The starting design is a 94-residue minibinder that sits with its first and fourth helices against a largely helical surface of its target, a sigma-54 factor interaction domain-containing protein from Actinomycetes.

Target sequence, which may be a single domain of the protein: MPALRYRADELGELARSVLHSLSGGRSLSLSMQVVRVLEGYAWPGNLRELEDVLRYVIARKPVGVVQAPDLPSSCFTGGAPRMSMLEAAQCDVIIQALYEARGNRYQAAELLGIARSSLYRKIDAFGISYIG

Starting binder sequence: MDDEDIRRFRRLIRRMFDDDLSDEESYKILKGLLKVYKKLAKRHGYPGADEAIKKLERILADIESADDPGEKRERRNHFFIKVVVSYIAFLRQQ

Computed backbone of the complex, before any changes:
């Protein structure tokens, strides 16, 4: 199978098909924002990694509409772990705030009550590529 | 909402981003986050608050039951994410 990073235009349909198969046909769907995140990810583990990500999602949200915060943070950081356990939690909290702020970094910093410069530094250091 | 308890909650979040945060300080801040979240939830009386508080209390209590420092850190991390998610949900309902 060709690498998923070269098949971005097909990835949405593939992800929905895999999700449907893994969930046993349950009422679980991907938001358009999630599809865009999946399409922008490089998928270094190819199909196996996509399946693992979707299993992760199903375990945490068995029904409903999958939103960006339901994805593992690796989807937003390029897949390489470079964080301490606390930094991973900080990253997840930042992603939650960015989701609520619809990708607006200024609003996310205000939501969390941290300095804008601190948030921007963390986004850069963690390699967060979330765009709402 | 321009609320003193919201400002207090945000200050506690900010402290979780400090560079030299010890395990003991981290745990104290997380307890503070739950305390302030409970105050906000009770004052505004929004649906789902009692269930969210019970879940957060269980997670927080489970942190201390771990003997391994690495496991304690992982449980603290889980709690931090959950209390912030609960806070964001509270803000949405206002």
């Amino acid at each position: 199978m060709p690498a998923l990073r070269y098949r971005a235009d097909e990835l949405g349909e593939l992800a929905r098909s895999v999700l449907h198969s893994l969930s046993g046909g349950r009422s679980l769907s991907l938001s358009m924002q999630v599809v865009r995140v999946l399409e922008g990810y490089a998928w270094p583990g190819n199909l196996r990694e996509l399946e693992d990500v979707l299993r992760y999602v199903i375990a945490r949200k068995p029904v409903g509409v999958v939103q960006a915060p339901d994805l593992p943070s690796s989807c937003f950081t390029g897949g390489a772990p470079r964080m301490s356990m606390l930094e991973a939690a900080q990253c997840d909290v930042i992603i939650q705030a960015l989701y609520e702020a619809r990708g607006n970094r200024y609003q996310a910093a205000e939501l969390l009550g941290i300095a804008r410069s601190s948030l921007y530094r963390k986004i850069d250091a963690f390699g967060i590529s979330y765009i709402g | 909402m321009d609320d003193e308890d919201i400002r207090r909650f945000r200050r506690l979040i900010r402290r979780m981003f400090d560079d030299d945060l010890s395990d003991e300080e981290s745990y104290k801040i997380l307890k503070g986050l739950l305390k302030v979240y409970k105050k906000l939830a009770k004052r505004h009386g929004y649906p789902g608050a009692d269930e969210a508080i019970k879940k957060l209390e269980r997670i927080l209590a489970d942190i201390e039951s771990a003997d391994d420092p690495g496991e304690k850190r992982e449980r603290r991390n889980h709690f931090f994410i959950k209390v912030v998610v609960s806070y964001i949900a509270f803000l949405r309902q206002q």

On binder helix 1, Ile13, Arg14 and Phe17 cover a patch that includes target Ile94, Leu112 and Ile114, while Arg10 hydrogen-bonds to the backbone of target Glu110 and Leu111. Binder helix 4 runs along the target from Met85, past Val93, to Glu100. All structures and binding effects described here come from computation rather than measurement. Each round makes one swap in the working design, meaning the best binder up to that point.

Following R92E, the binder is predicted to bind the target more weakly than the starting design does. Arg92, on binder helix 4, forms a salt bridge with target Glu100, and the swap replaces that pairing with two negative charges close together. Turning attraction into repulsion is the likely cause of the loss, and the arginine stays.

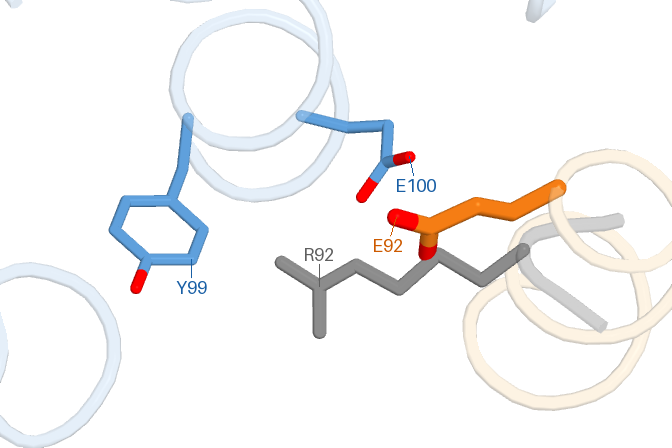
R92E is shown near target Tyr99 and Glu100, with the old side chain in gray, the new one in orange and target residues in blue. Only one of the repeated predictions is pictured each time, with dashes for its possible hydrogen bonds; some don't hold up in repeat predictions, and the text doesn't count them.

One would expect the F17I variant, compared with the working design, to bind more weakly. From binder helix 1, Phe17 lies against target Gln90, Ile94, Ile114 and Lys122. Isoleucine still rests on Ile114 and Lys122 but gives up the packing against Gln90 and Ile94. Backbone hydrogen bonds to Gln90 and Lys122 appear, as does a hydrogen bond from binder Asp18 to target Ser118, yet these apparently do not replace the broad coverage of the ring. The swap is dropped.

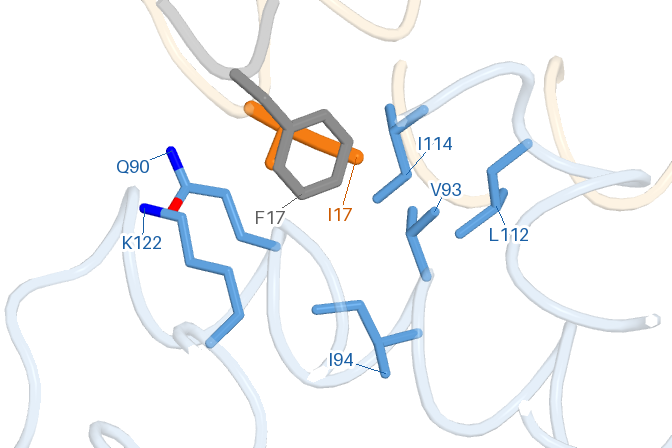
F17I is shown among target Gln90, Val93, Ile94, Leu112, Ile114 and Lys122.

As long as F80V is included, the binder is expected to fall far short of the working design. Phe80, on binder helix 4, covers target Val93, whereas the valine variant cannot be placed reliably on the target. A short, branched side chain probably fails to reach this nonpolar surface, and Phe80 is retained.

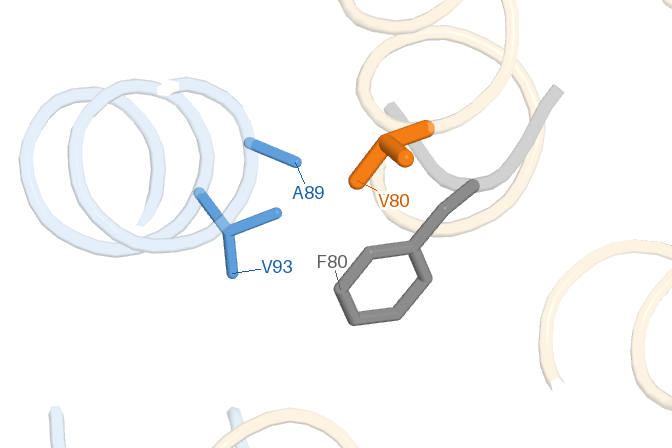
F80V is shown opposite target Ala89 and Val93.

As a variant of the working design, V85T is predicted to be about equally effective. Val85, on binder helix 4, leans on target Gln96, which the similarly sized but more polar threonine only grazes. This suggests that the valine contact contributes little. With no clear gain, the swap is not adopted.

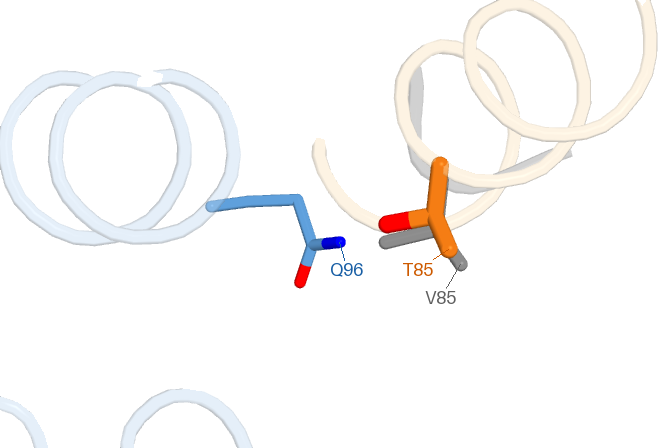
V85T is shown beside target Gln96.

Following M16W, modelled binding is weaker. Met16, on binder helix 1, makes a backbone hydrogen bond to target Gln90, and no dependable bound arrangement emerges with tryptophan. A larger side chain has no obvious way to improve a backbone bond, and the indole may be hard to accommodate, although no specific clash can be identified. The methionine remains.

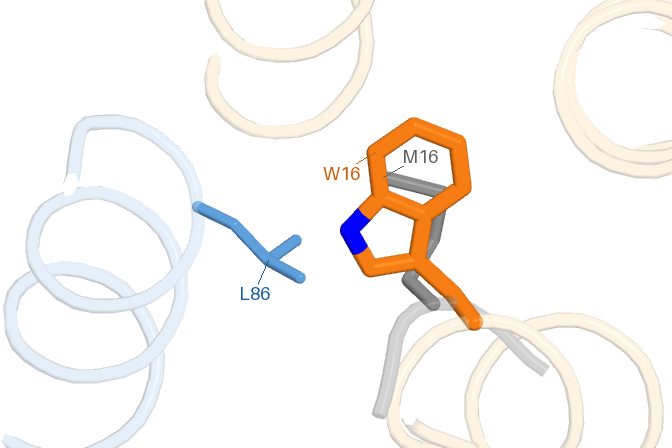
M16W is shown near target Leu86.

One would expect the N77W variant to bind far more weakly than the working design. Asn77, on binder helix 4, hydrogen-bonds to the backbone of target Met85 and fits against Met85 and Ala89. With tryptophan, the placement of the binder becomes uncertain. The two helices plausibly approach too closely here to admit so large a ring, and the swap is discarded.

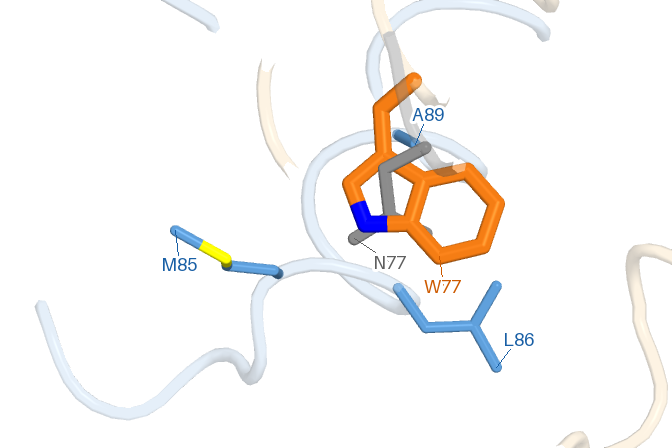
N77W is shown with target Met85, Leu86 and Ala89.

With N77A included, the binder is predicted to outbind the working design. Alanine keeps the contact with target Met85 but loses the hydrogen bond and the contact with Ala89. Elsewhere, binder Phe80 now reaches target Ala89, and binder Arg92 settles against target Glu100. Together with the tryptophan result, this suggests that a small side chain lets helix 4 seat better, which outweighs the lost hydrogen bond. N77A enters the working design.

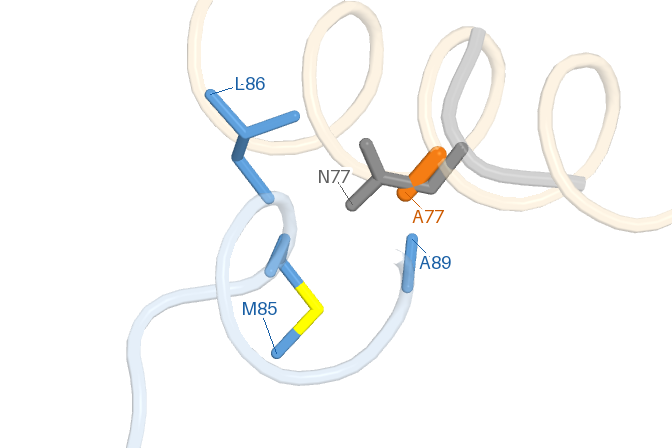
N77A is shown with target Met85, Leu86 and Ala89.

As a variant of this updated design, E74S is computed to bind about as well. Glu74, on binder helix 4, touches target Met85, and serine does the same. The contact seems to need neither the length nor the charge of glutamate, and the working design is left as it is.

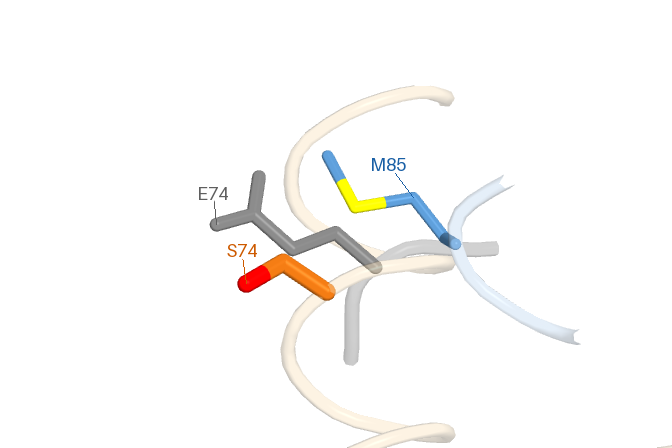
E74S is shown next to target Met85.

Following F17Q, the binder is predicted to hold the target far more weakly. In the working design, the Phe17 ring on helix 1 meets target Val93 as well as Gln90, Ile94, Ile114 and Lys122. The glutamine variant yields no trustworthy model of the complex. A polar amide is costly to withdraw from water and is probably a poor match for this mostly hydrophobic patch, so phenylalanine is kept.

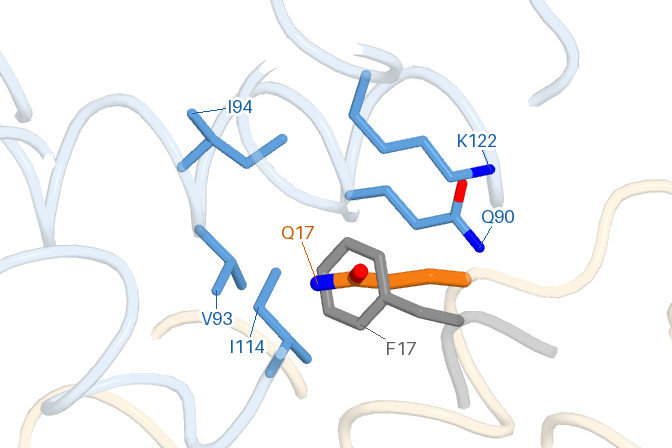
F17Q is shown among target Gln90, Val93, Ile94, Ile114 and Lys122.

One would expect the R73K variant to bind about as tightly as the working design. Arg73, on binder helix 4, now only brushes target Met85, while lysine lies more fully against it and preserves the positive charge. The closer contact brings no evident benefit at this edge of the interface, and the swap is not carried forward.

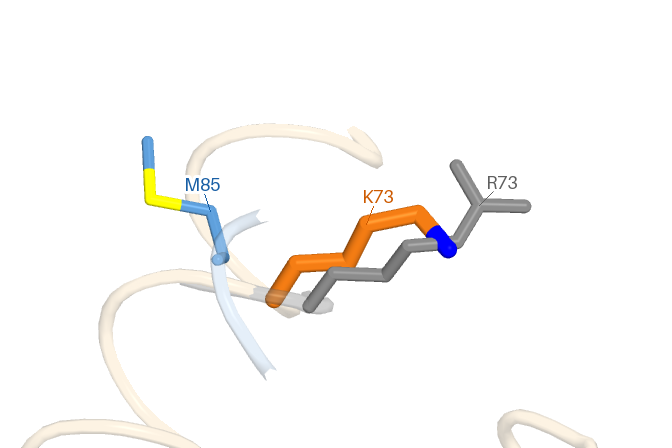
R73K is shown beside target Met85.

As long as it carries I88D, the binder is expected to underperform the working design by a wide margin. Ile88, on binder helix 4, rests against target Glu100, and with aspartate the binding geometry is left unresolved. The swap removes nonpolar surface and would bring a negative charge near Glu100, either of which could account for the loss. It is rejected.

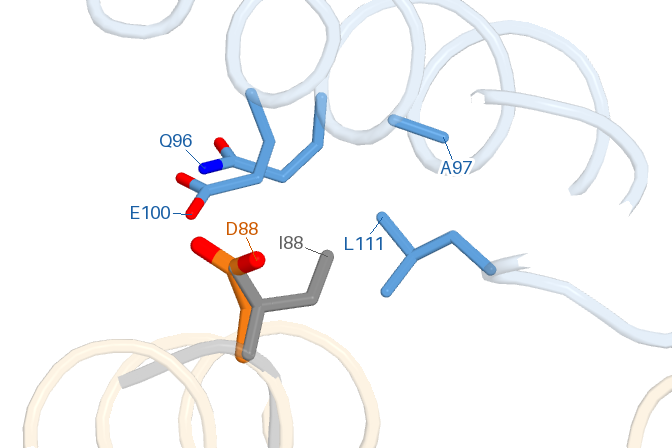
I88D is shown laid onto the earlier design's pose, with target Gln96, Ala97, Glu100 and Leu111.

As a variant of the working design, I13F is predicted to be a much weaker binder. Ile13, on binder helix 1, makes a hydrophobic contact with target Leu112, but the phenylalanine variant finds no well-defined position on the target. Since both residues are nonpolar, the difficulty is more likely the size and shape of the rigid ring. Ile13 stays.

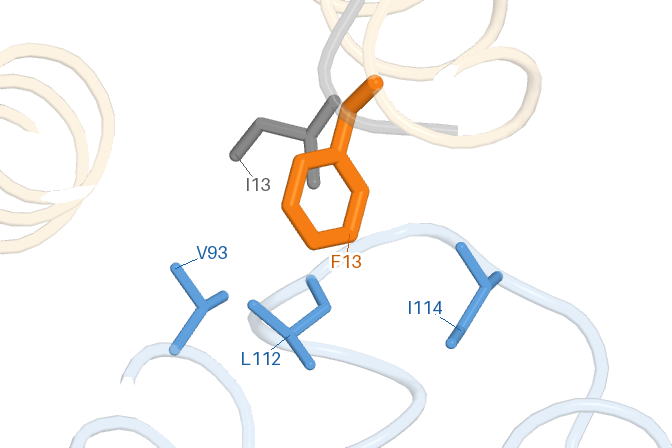
I13F is shown near target Val93, Leu112 and Ile114.

Following E74R, computed binding is about as strong as before. Arginine at this helix 4 position lies against target Met85, just as glutamate and serine do. Negative, neutral and positive side chains thus behave alike, suggesting that the target is indifferent to charge here. The working design keeps Glu74.

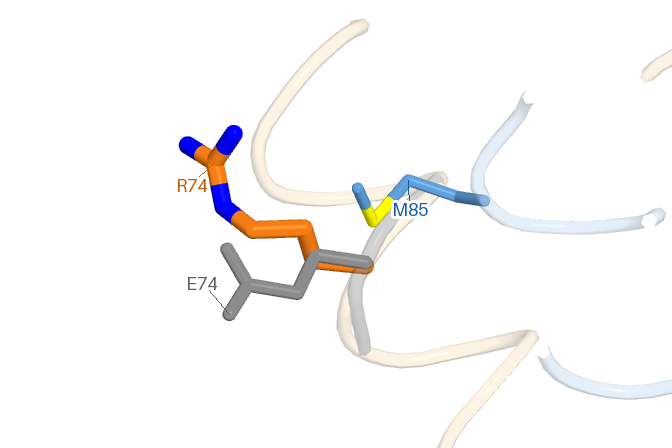
E74R is shown next to target Met85.

One would expect the F80Y variant to bind more weakly than the working design. Phe80, on binder helix 4, contacts target Ala89 and Val93, and tyrosine keeps both while extending to Leu86 and Gln90. The contacts therefore do not explain the loss. One possibility is that the added hydroxyl is partly buried without a hydrogen-bonding partner. The swap is set aside.

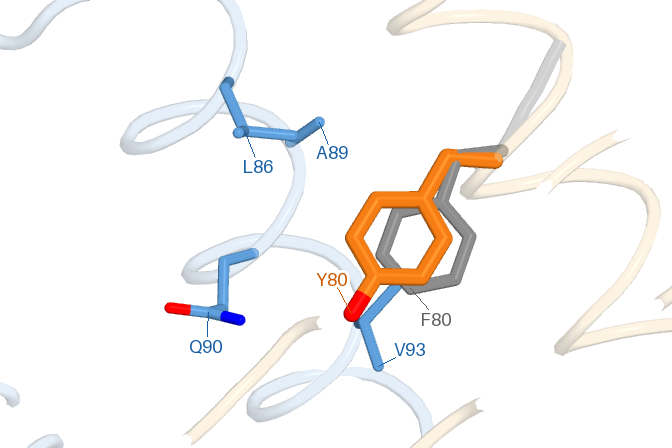
F80Y is shown opposite target Leu86, Ala89, Gln90 and Val93.

With L91D included, the binder is predicted to track the working design closely. Leu91, near the end of binder helix 4, makes only glancing contact with target Leu111, and aspartate sits more closely against it. Binder Phe80 also gains contact with target Gln90, and binder Ile88 with target Ala97. These additions may be minor or offset by the cost of the new charge, and the leucine is retained.

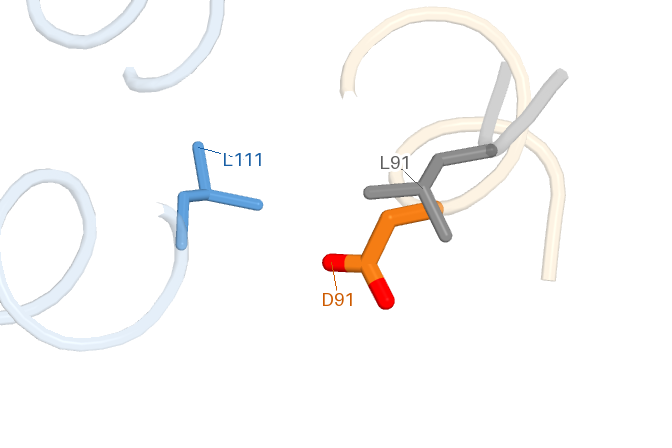
L91D is shown beside target Leu111.

As a variant of the working design, I88L is predicted to be a stronger binder. Where isoleucine on helix 4 meets only target Glu100, leucine spans Gln96, Glu100 and Leu111. Moving the branch point one carbon outward appears to fit this surface better, and leucine also tends to favor a helix. The gain comes despite lost packing between binder Phe17 and target Lys122, and between binder Arg92 and target Glu100. The working design becomes N77A+I88L.

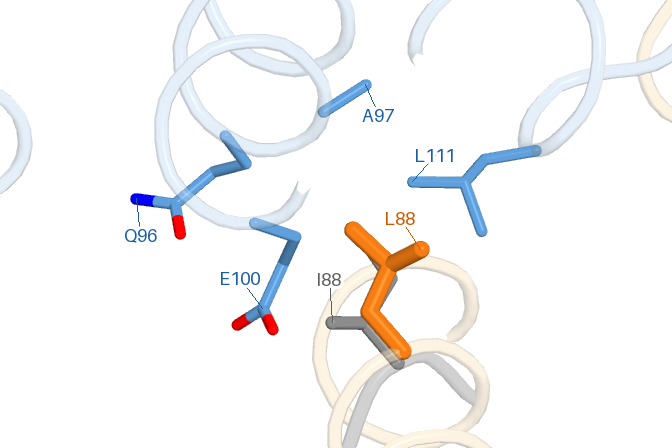
I88L is shown with target Gln96, Ala97, Glu100 and Leu111.

Following V85A, the binder is predicted to bind the target more strongly. Alanine on helix 4 only skims target Gln96, against which valine rests, but binder Ile81 gains a backbone hydrogen bond to Gln96 and binder Phe17 recovers its contact with target Lys122. Because valine-sized threonine makes little difference in an earlier background, the benefit may come from giving Gln96 more room, or from the helical preference of alanine. The swap is kept.

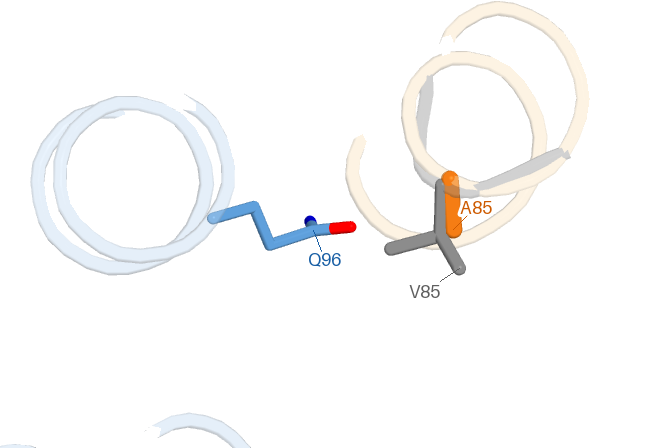
V85A is shown beside target Gln96.

The best design overall is N77A+V85A+I88L, which is predicted to bind far more strongly than the starting design and has a confidently modelled interface.

Final binder sequence: MDDEDIRRFRRLIRRMFDDDLSDEESYKILKGLLKVYKKLAKRHGYPGADEAIKKLERILADIESADDPGEKRERRAHFFIKVVASYLAFLRQQ

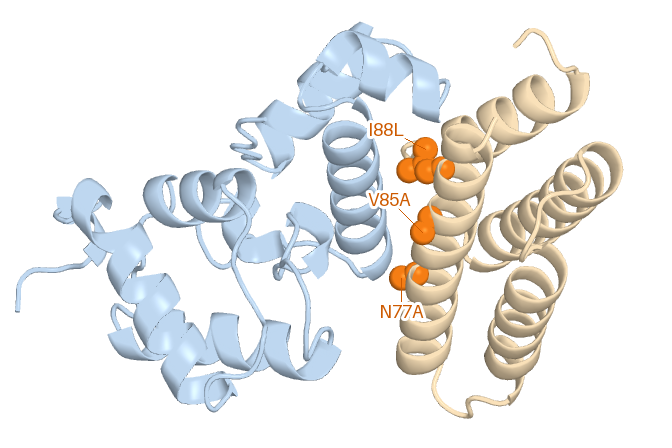
The whole final complex is shown with the target in pale blue, the binder in pale orange and the side chains of N77A+V85A+I88L as orange spheres.

For this target, the predictions favor a hydrophobic center built on two binder phenylalanines. Phe17 covers the patch around target Val93, Ile94 and Ile114, and Phe80 covers target Ala89 and Val93. Smaller or more polar replacements do worse at both positions, even when contacts are added. Nearby, binder position 13 favors isoleucine over an aromatic ring against target Leu112. Hydrogen bonds involving the backbone border this center, linking binder Arg10 to target Glu110 and Leu111, binder Met16 to target Gln90, and binder Tyr87 to target Leu111. The importance of Arg10 and Tyr87 is untested, as is that of the contacts made by binder Arg14, Leu21, Ile81 and Val84.

Along binder helix 4, the predictions favor small side chains, with alanine at position 77 facing target Met85 and at position 85 facing target Gln96. Further along, they favor leucine at position 88 and a positively charged arginine at position 92 to pair with target Glu100. Binder positions 73, 74 and 91 tolerate the swaps tried. Beyond losing either phenylalanine, the changes to avoid for predicted affinity are bulky aromatic rings at binder positions 13, 16 and 77, and acidic side chains at positions 88 and 92, beside target Glu100.